Engineer: The target is a STAS/SEC14 domain-containing protein from Bacillaceae: MIKFKTNNIENVIEIEVEGAIMEQDIKDFEHYFEEKKAEQGKINLLMVLNGVRYSTKGLIEDFKFDKNHWDDFNKIAVVSDKKWIEFGTKVMEIFPKVEVEHFNKDEREKALAWLQ

The starting minibinder is: QDALEEFEEENPDDEFVIDGDELDEEQIRLYKKLFNAYMEYFIENGEDDSSFAYFYRFFRYILKNQ

In silico complex, binder last:
């Protein structure tokens, strides 16, 4: 499930991702993302992860979204108690347009400051 | 029909864990199957897709750390 969070920061999309992610969750996120992109251009993303697993259809739909929209992102902050930092650093080496950074669950405000 | 669509039809009920510290043997097997399907998809649809480089490093990271 993807929960869209309200915040007052322009060009920052904040979501909480929890549990099973289905194809419809990705389609709902794409619709929301496209509305924000039309208003604000490049998007910064704050993702809070809470035990995330994808259905097969959800993962493939996420792949299609990422392929079509990678150039629409500026910064992506991943908030999780897991160690994503090696992944984020290596992604940045290939895709210099998009910066990806990992933050712990108690560092949400630090993540928001980094996205601004 | 491309290789990812075939993978989806063959594996409609599988789930993929992405925010865990360690994957069990079943999850590793599923990610290897997905990686193979993704490689076939890339070969069929060409090179220089920036999303290919992203997913290739993602799969290498997942499989290397297990």
């Amino acid at each position: 499930m993807i929960k869209f969070k309200t915040n007052n920061i322009e060009n920052v999309i904040e979501i909480e991702v929890e549990g099973a992610i289905m194809e419809q969750d990705i389609k709902d996120f794409e619709h929301y993302f496209e509305e924000k992109k039309a208003e604000q251009g490049k998007i910064n993303l704050l993702m809070v992860l809470n035990g995330v697993r994808y259905s097969t259809k959800g993962l493939i739909e996420d792949f299609k979204f990422d392929k079509n929209h990678w150039d629409d992102f500026n910064k992506i902050a991943v908030v999780s108690d897991k160690k994503w930092i090696e992944f984020g650093t290596k992604v940045m080496e290939i895709f210099p347009k998009v910066e990806v950074e990992h933050f712990n669950k108690d560092e949400r405000e630090k993540a928001l400051a980094w996205l601004q | 029909q491309d290789a990812l669509e075939e993978f989806e039809e063959e594996n409609p009920d599988d789930e993929f864990v992405i925010d865990g510290d360690e994957l069990d043997e079943e999850q590793i097997r599923l990610y290897k199957k997905l990686f193979n399907a993704y490689m076939e998809y890339f070969i069929e649809n060409g090179e220089d897709d920036s999303s290919f480089a992203y997913f290739y490093r993602f799969f290498r990271y997942i499989l290397k750390n297990q």

How does it sit?

Analyst: Its short strand and adjoining loops run along target residues Val52 to Thr56, making backbone hydrogen bonds. Its first two helices cover target Leu59, Ile60 and Phe63, while the third sets binder Tyr54 against target Trp70, Phe87, Val91 and Phe95. All structures and binding effects here are computed, not measured. Each trial is compared with the reference, the best design so far.

Engineer: Suppose E8T/N11L/F16I/F58V were introduced. What would happen to binding?

Analyst: It would probably weaken greatly. In the reference, binder Glu8 lies against target Thr56, Lys57 and Ile60, and Asn11 hydrogen-bonds to Thr56. Binder Phe16 rests on target Thr56 and Leu59, and Phe58 on Phe87. The variant cannot be placed reliably, so no single swap can be blamed.

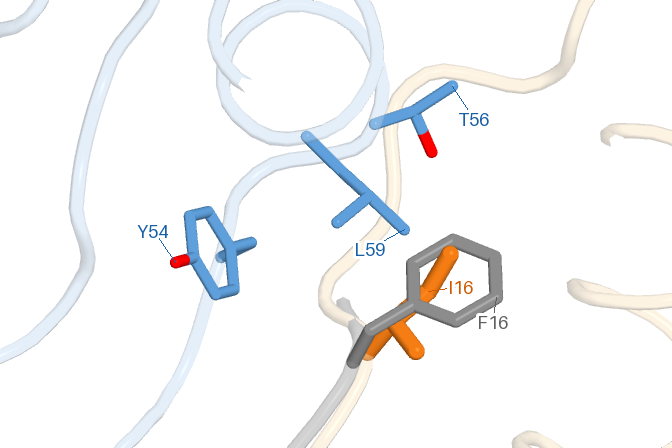
F16I beside target Tyr54, Thr56 and Leu59, with the old side chain gray, the new one orange and target residues blue. Each close-up shows one of several predicted models, with close polar atoms joined by dashes; the description keeps to bonds found in a majority of the models.

Engineer: What is the expected effect of R57N?

Analyst: It is expected to enhance binding greatly, and becomes the reference. Binder Arg57, in the third helix, forms a salt bridge with target Glu93 and touches Ile94, but sits near the positive Lys90. Neutral asparagine lies against that lysine instead, so relief from repulsion plausibly outweighs the lost bridge. Elsewhere, binder Tyr61 gains target Trp84, Asp19 rearranges its hydrogen bonds, and Asp21 loses its bridge to target Lys82.

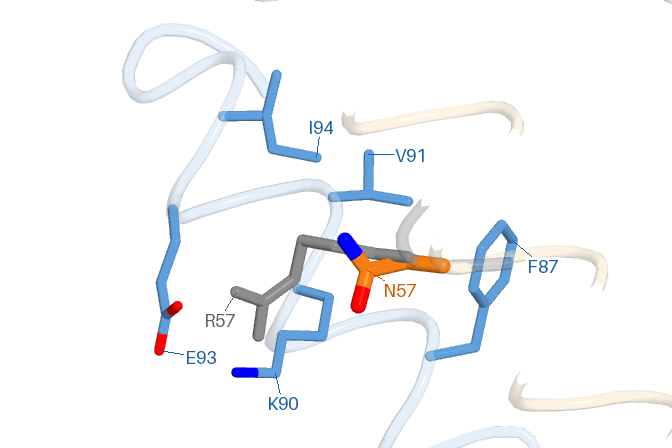
R57N among target Lys90, Glu93 and Ile94.

Engineer: Is F7I/E15R expected to be affinity-enhancing or affinity-reducing?

Analyst: Expected to be strongly reducing. Binder Phe7, in the first helix, rests on target Thr56, and the strand's Glu15 pairs with target Arg53. No dependable pose emerges, but facing that arginine with another positive charge is a plausible cost.

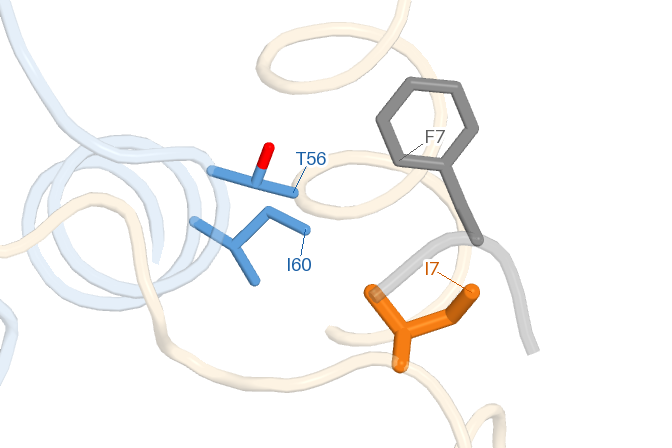
F7I overlaid on the reference pose, near target Thr56 and Ile60.

Engineer: Does binding get worse or better with G20Y/Y31V/L34Y/E47Q?

Analyst: Much worse, most likely. In the binder's loops, Gly20 hydrogen-bonds to target Lys82 and Glu47 pairs with target Lys67. In its second helix, Tyr31 grazes target Leu59, while Leu34 meets Leu59 and Ile60. Tyrosine might crowd that patch, but the variant's placement is too uncertain to tell.

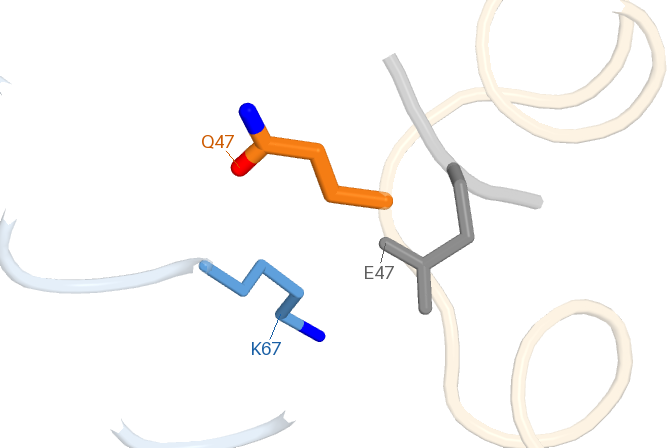
E47Q overlaid on the reference pose, beside target Lys67.

Engineer: Suppose the binder carried Y38N/F55K/N57T/F58Y. What would happen?

Analyst: Binding would probably fall sharply. Binder Tyr38, Phe55 and Phe58 surround target Phe63, while Asn57 touches target Lys90. The variant has no trustworthy pose. I infer that polar replacements suit this aromatic cluster poorly, and lysine at 55 would also bring positive charge near target Lys67.

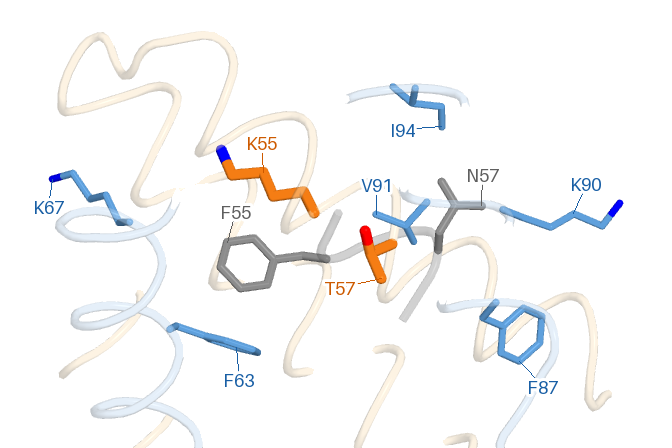
F55K/N57T with target Phe63, Lys67, Phe87 and Lys90.

Engineer: What effect is expected from E15D/L34Y/Y54D/F58L?

Analyst: It is expected to diminish binding greatly. Binder Tyr54 hydrogen-bonds to target Asp66 and nestles among Trp70, Phe87, Val91 and Phe95. Aspartate would put a charge in that largely nonpolar site, beside another acid. That may explain the loss, but the other swaps alter partners of target Arg53, Leu59 and Phe87, and the new contacts are unresolved.

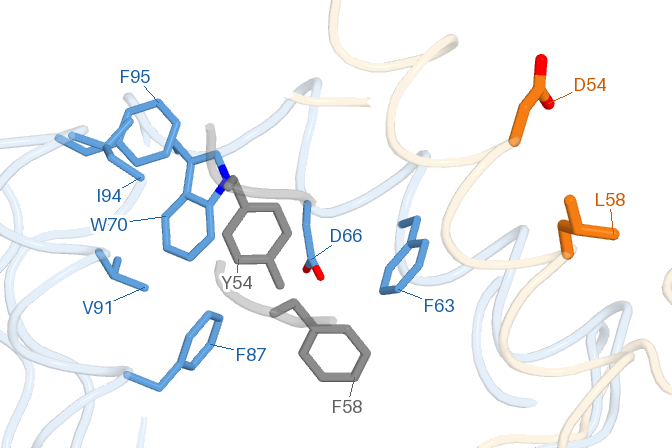
Y54D/F58L overlaid on the reference pose, among target Phe63, Asp66, Trp70, Phe87 and Phe95.

Engineer: Should Y38F/S51A enhance or reduce affinity?

Analyst: It is expected to enhance it, and both swaps join the reference. Binder Tyr38 contacts target Phe63, whereas phenylalanine also reaches Leu59 and Ile60. Binder Ser51 only brushes target Lys67, and alanine brushes Phe63 too. Shedding hydroxyls may suit this nonpolar surface, and alanine favors helices, but the contributions cannot be separated.

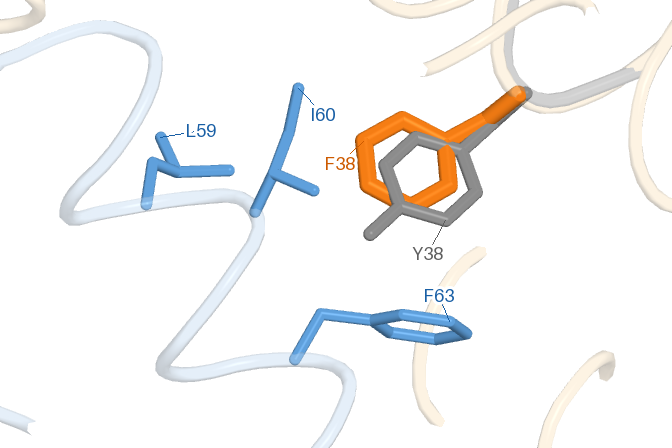
Y38F beside target Leu59, Ile60 and Phe63.

Engineer: Is binding worse or better with D14G?

Analyst: Most likely neither, so the reference stays. This binder loop position hydrogen-bonds to target Thr56 through its backbone, before and after, which may be why the side chain is dispensable. Binder Tyr41 gains target Phe63 while Phe38 loses target Leu59.

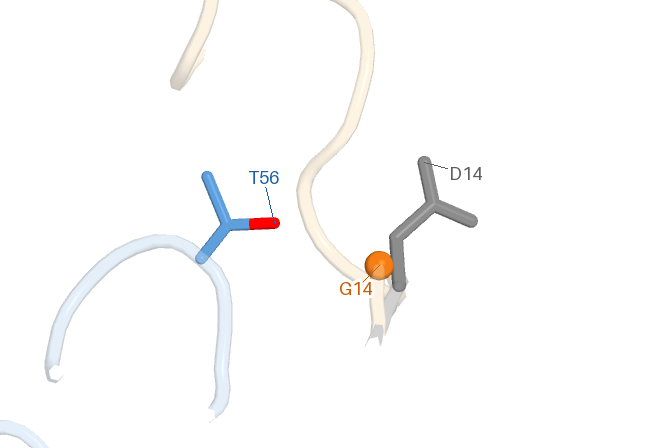
D14G next to target Thr56.

Engineer: Suppose E8A/D14G/V17P/E47D went in. What would binding do?

Analyst: It would likely improve, and all four swaps are carried forward. Binder Glu8 lies against target Lys57 and Ile60, which alanine only skims. Gly14 keeps its backbone bonds, Pro17 grazes target Val52 and Arg53 as valine does, and position 47 loses its faint touch on target Lys67. These contacts hardly explain the gain. Binder Leu4 and Tyr41 now reach target Phe63, and proline may stiffen the strand, but neither explanation is isolated.

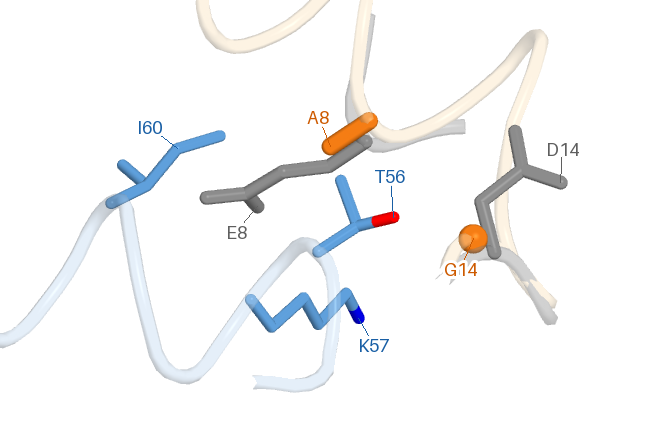
E8A/D14G near target Thr56, Lys57 and Ile60.

Engineer: In short, what should N11L do?

Analyst: It is expected to diminish binding greatly. Binder Asn11, in the loop before the strand, makes a backbone hydrogen bond to target Thr56, whereas leucine merely leans on it. Binder Phe7 also loses Thr56, and binder Tyr54 loses target Asp66. Asparagine may maintain a loop shape that seats the binder, and new contacts with target Ile60 and Lys64 apparently cannot compensate.

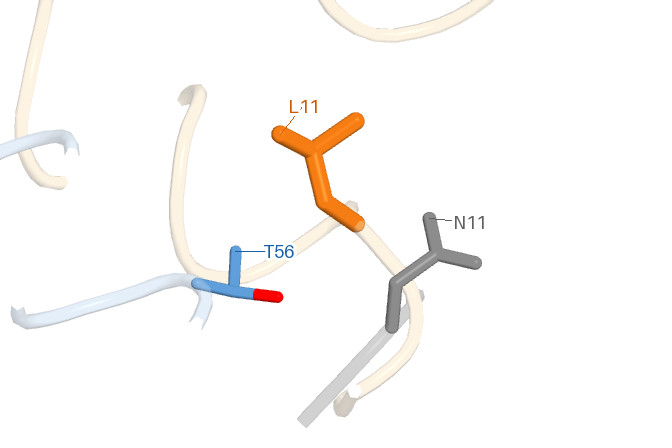
N11L beside target Thr56.

Engineer: Is N11S/I18V/D19E/L34K expected to raise or reduce affinity?

Analyst: Expected to reduce it severely. Besides replacing binder Asn11, it shortens Ile18, which touches target Val52, Tyr54 and Trp84, and lengthens Asp19, which sits against target Leu49 and Val52. It also puts a charge where binder Leu34 meets target Leu59. Without a credible pose, any of these could contribute.

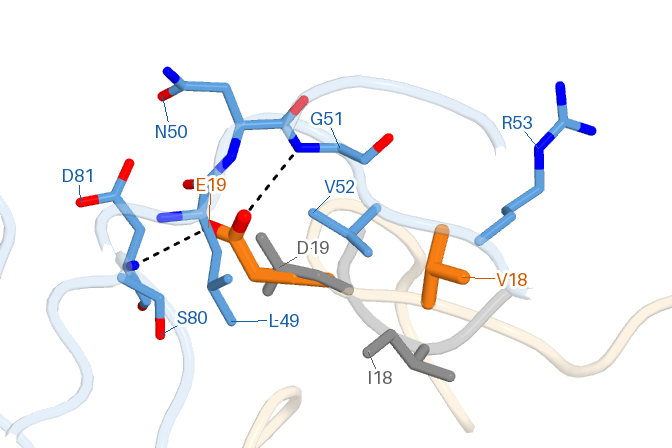
I18V/D19E near target Leu49, Val52, Arg53 and Ser80.

Engineer: Does D19Q make binding worse or better?

Analyst: Most likely neither, and the reference keeps Asp19. Glutamine still touches target Leu49 and Val52, trading a backbone-to-backbone bond for side-chain bonds to the backbone of Leu49, Gly51 and Val52. Binder Asp47 gains a bridge to target Lys67, while Tyr61 loses its bond to target Lys83. The exchanges seem to balance.

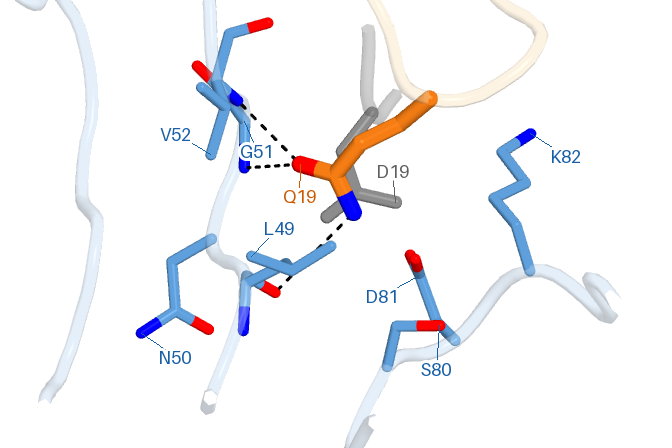
D19Q beside target Leu49, Gly51 and Val52.

Engineer: Suppose I18E were introduced. What would follow?

Analyst: Binding would probably weaken greatly. Glutamate keeps the backbone bond to target Val52 and contact with target Tyr54, but loses isoleucine's contact with Trp84. Binder Tyr61 loses that tryptophan too. The likely problem is a charge in a hydrophobic site, where shedding water is costly.

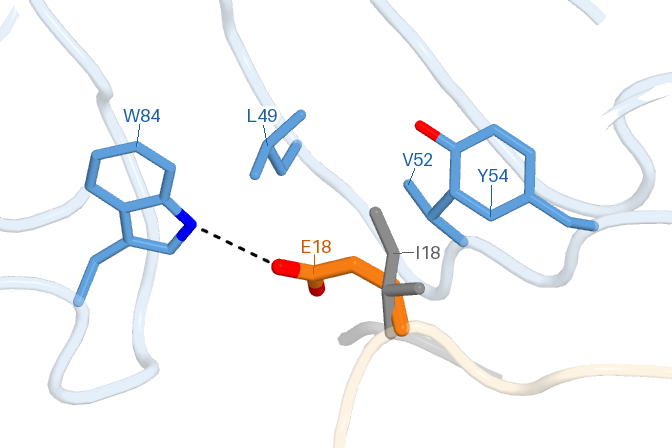
I18E among target Leu49, Val52, Tyr54 and Trp84.

Engineer: What is the expected effect of E15R/A53M?

Analyst: A large predicted loss of binding. Binder Glu15 pairs with target Arg53, and Ala53, in the third helix, fits against target Ile94. Neither replacement holds a lasting contact, and the binder shifts position. Charge repulsion, methionine's bulk or both could be responsible.

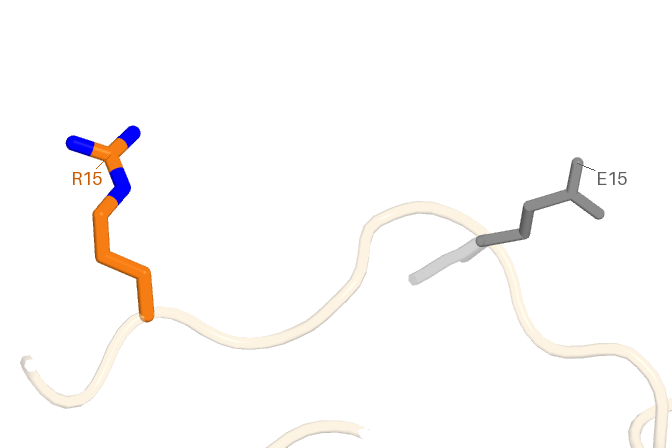
E15R with the reference binder overlaid on the new pose, and no target residue near enough to draw.

Engineer: Would G14Y/I18V/A51I/F55I be enhancing or reducing?

Analyst: Expected to be reducing. Binder position 14 keeps its backbone bonds, and positions 51 and 55 still touch target Lys67 and Phe63, respectively. However, Val18 falls short of target Trp84, and binder Leu4 and Tyr41 leave Phe63. Thinner coverage of those rings may outweigh contacts gained elsewhere.

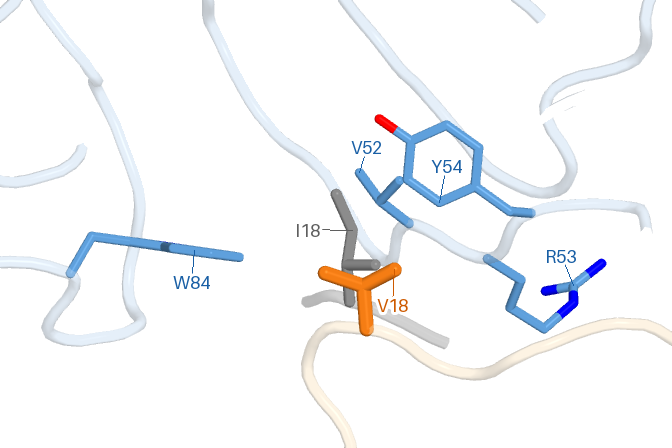
I18V with target Val52, Arg53, Tyr54 and Trp84.

Engineer: Does binding get worse or better with E15R/I62Q?

Analyst: Far worse, most likely. Binder Glu15 bridges to target Arg53, while Ile62, in the third helix, only grazes target Lys82. The variant has no reliable placement. Every variant containing E15R fares badly, which points to the charge reversal, although it never appears alone.

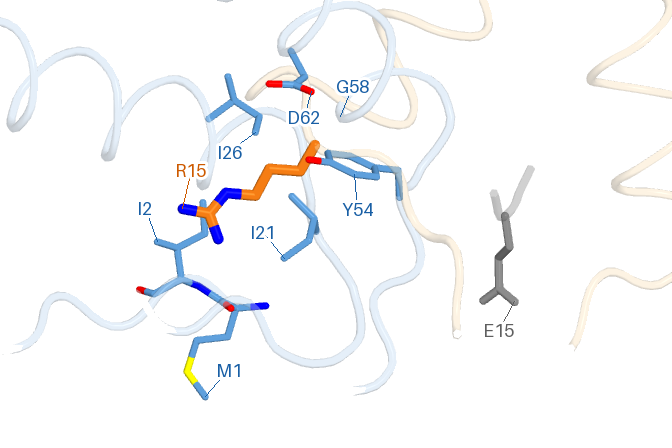
E15R overlaid on the reference pose, with target residues including Tyr54, Gly58 and Asp62.

Engineer: Which design comes out best overall?

Analyst: The one carrying E8A/D14G/V17P/Y38F/E47D/S51A/R57N, predicted to bind far better than the start, with a confidently modelled interface: QDALEEFAEENPDGEFPIDGDELDEEQIRLYKKLFNAFMEYFIENGDDDSAFAYFYNFFRYILKNQ

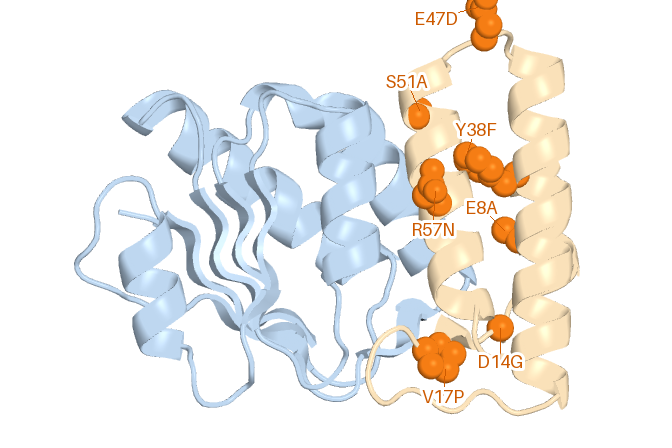
The final complex, with the target pale blue, the binder pale orange and side chains that differ from the start as orange spheres.

Engineer: What does this target want from a binder?

Analyst: The predictions favor backbone pairing from binder positions 14, 16, 18 and 19 along target Val52 to Thr56. Around it, they favor Asn11 by target Thr56, an acid at 15 opposite target Arg53, and a hydrophobic residue at 18 long enough to reach target Trp84. Positions 14 and 19 tolerate glycine and glutamine, respectively.

On the helices, they favor nonpolar cover for target Leu59 and Phe63 from binder Leu4, Leu34, Phe38, Tyr41 and Phe55. Binder Tyr54, Phe58 and Tyr61 supply aromatic rings around target Phe87, and neutral Asn57 suits target Lys90.

The clearest things to avoid are arginine at 57, leucine at 11 and glutamate at 18, each isolated by a single swap. With less certainty, because the swaps come in groups, the predictions also disfavor arginine at 15 and charges at 34, 54 or 55.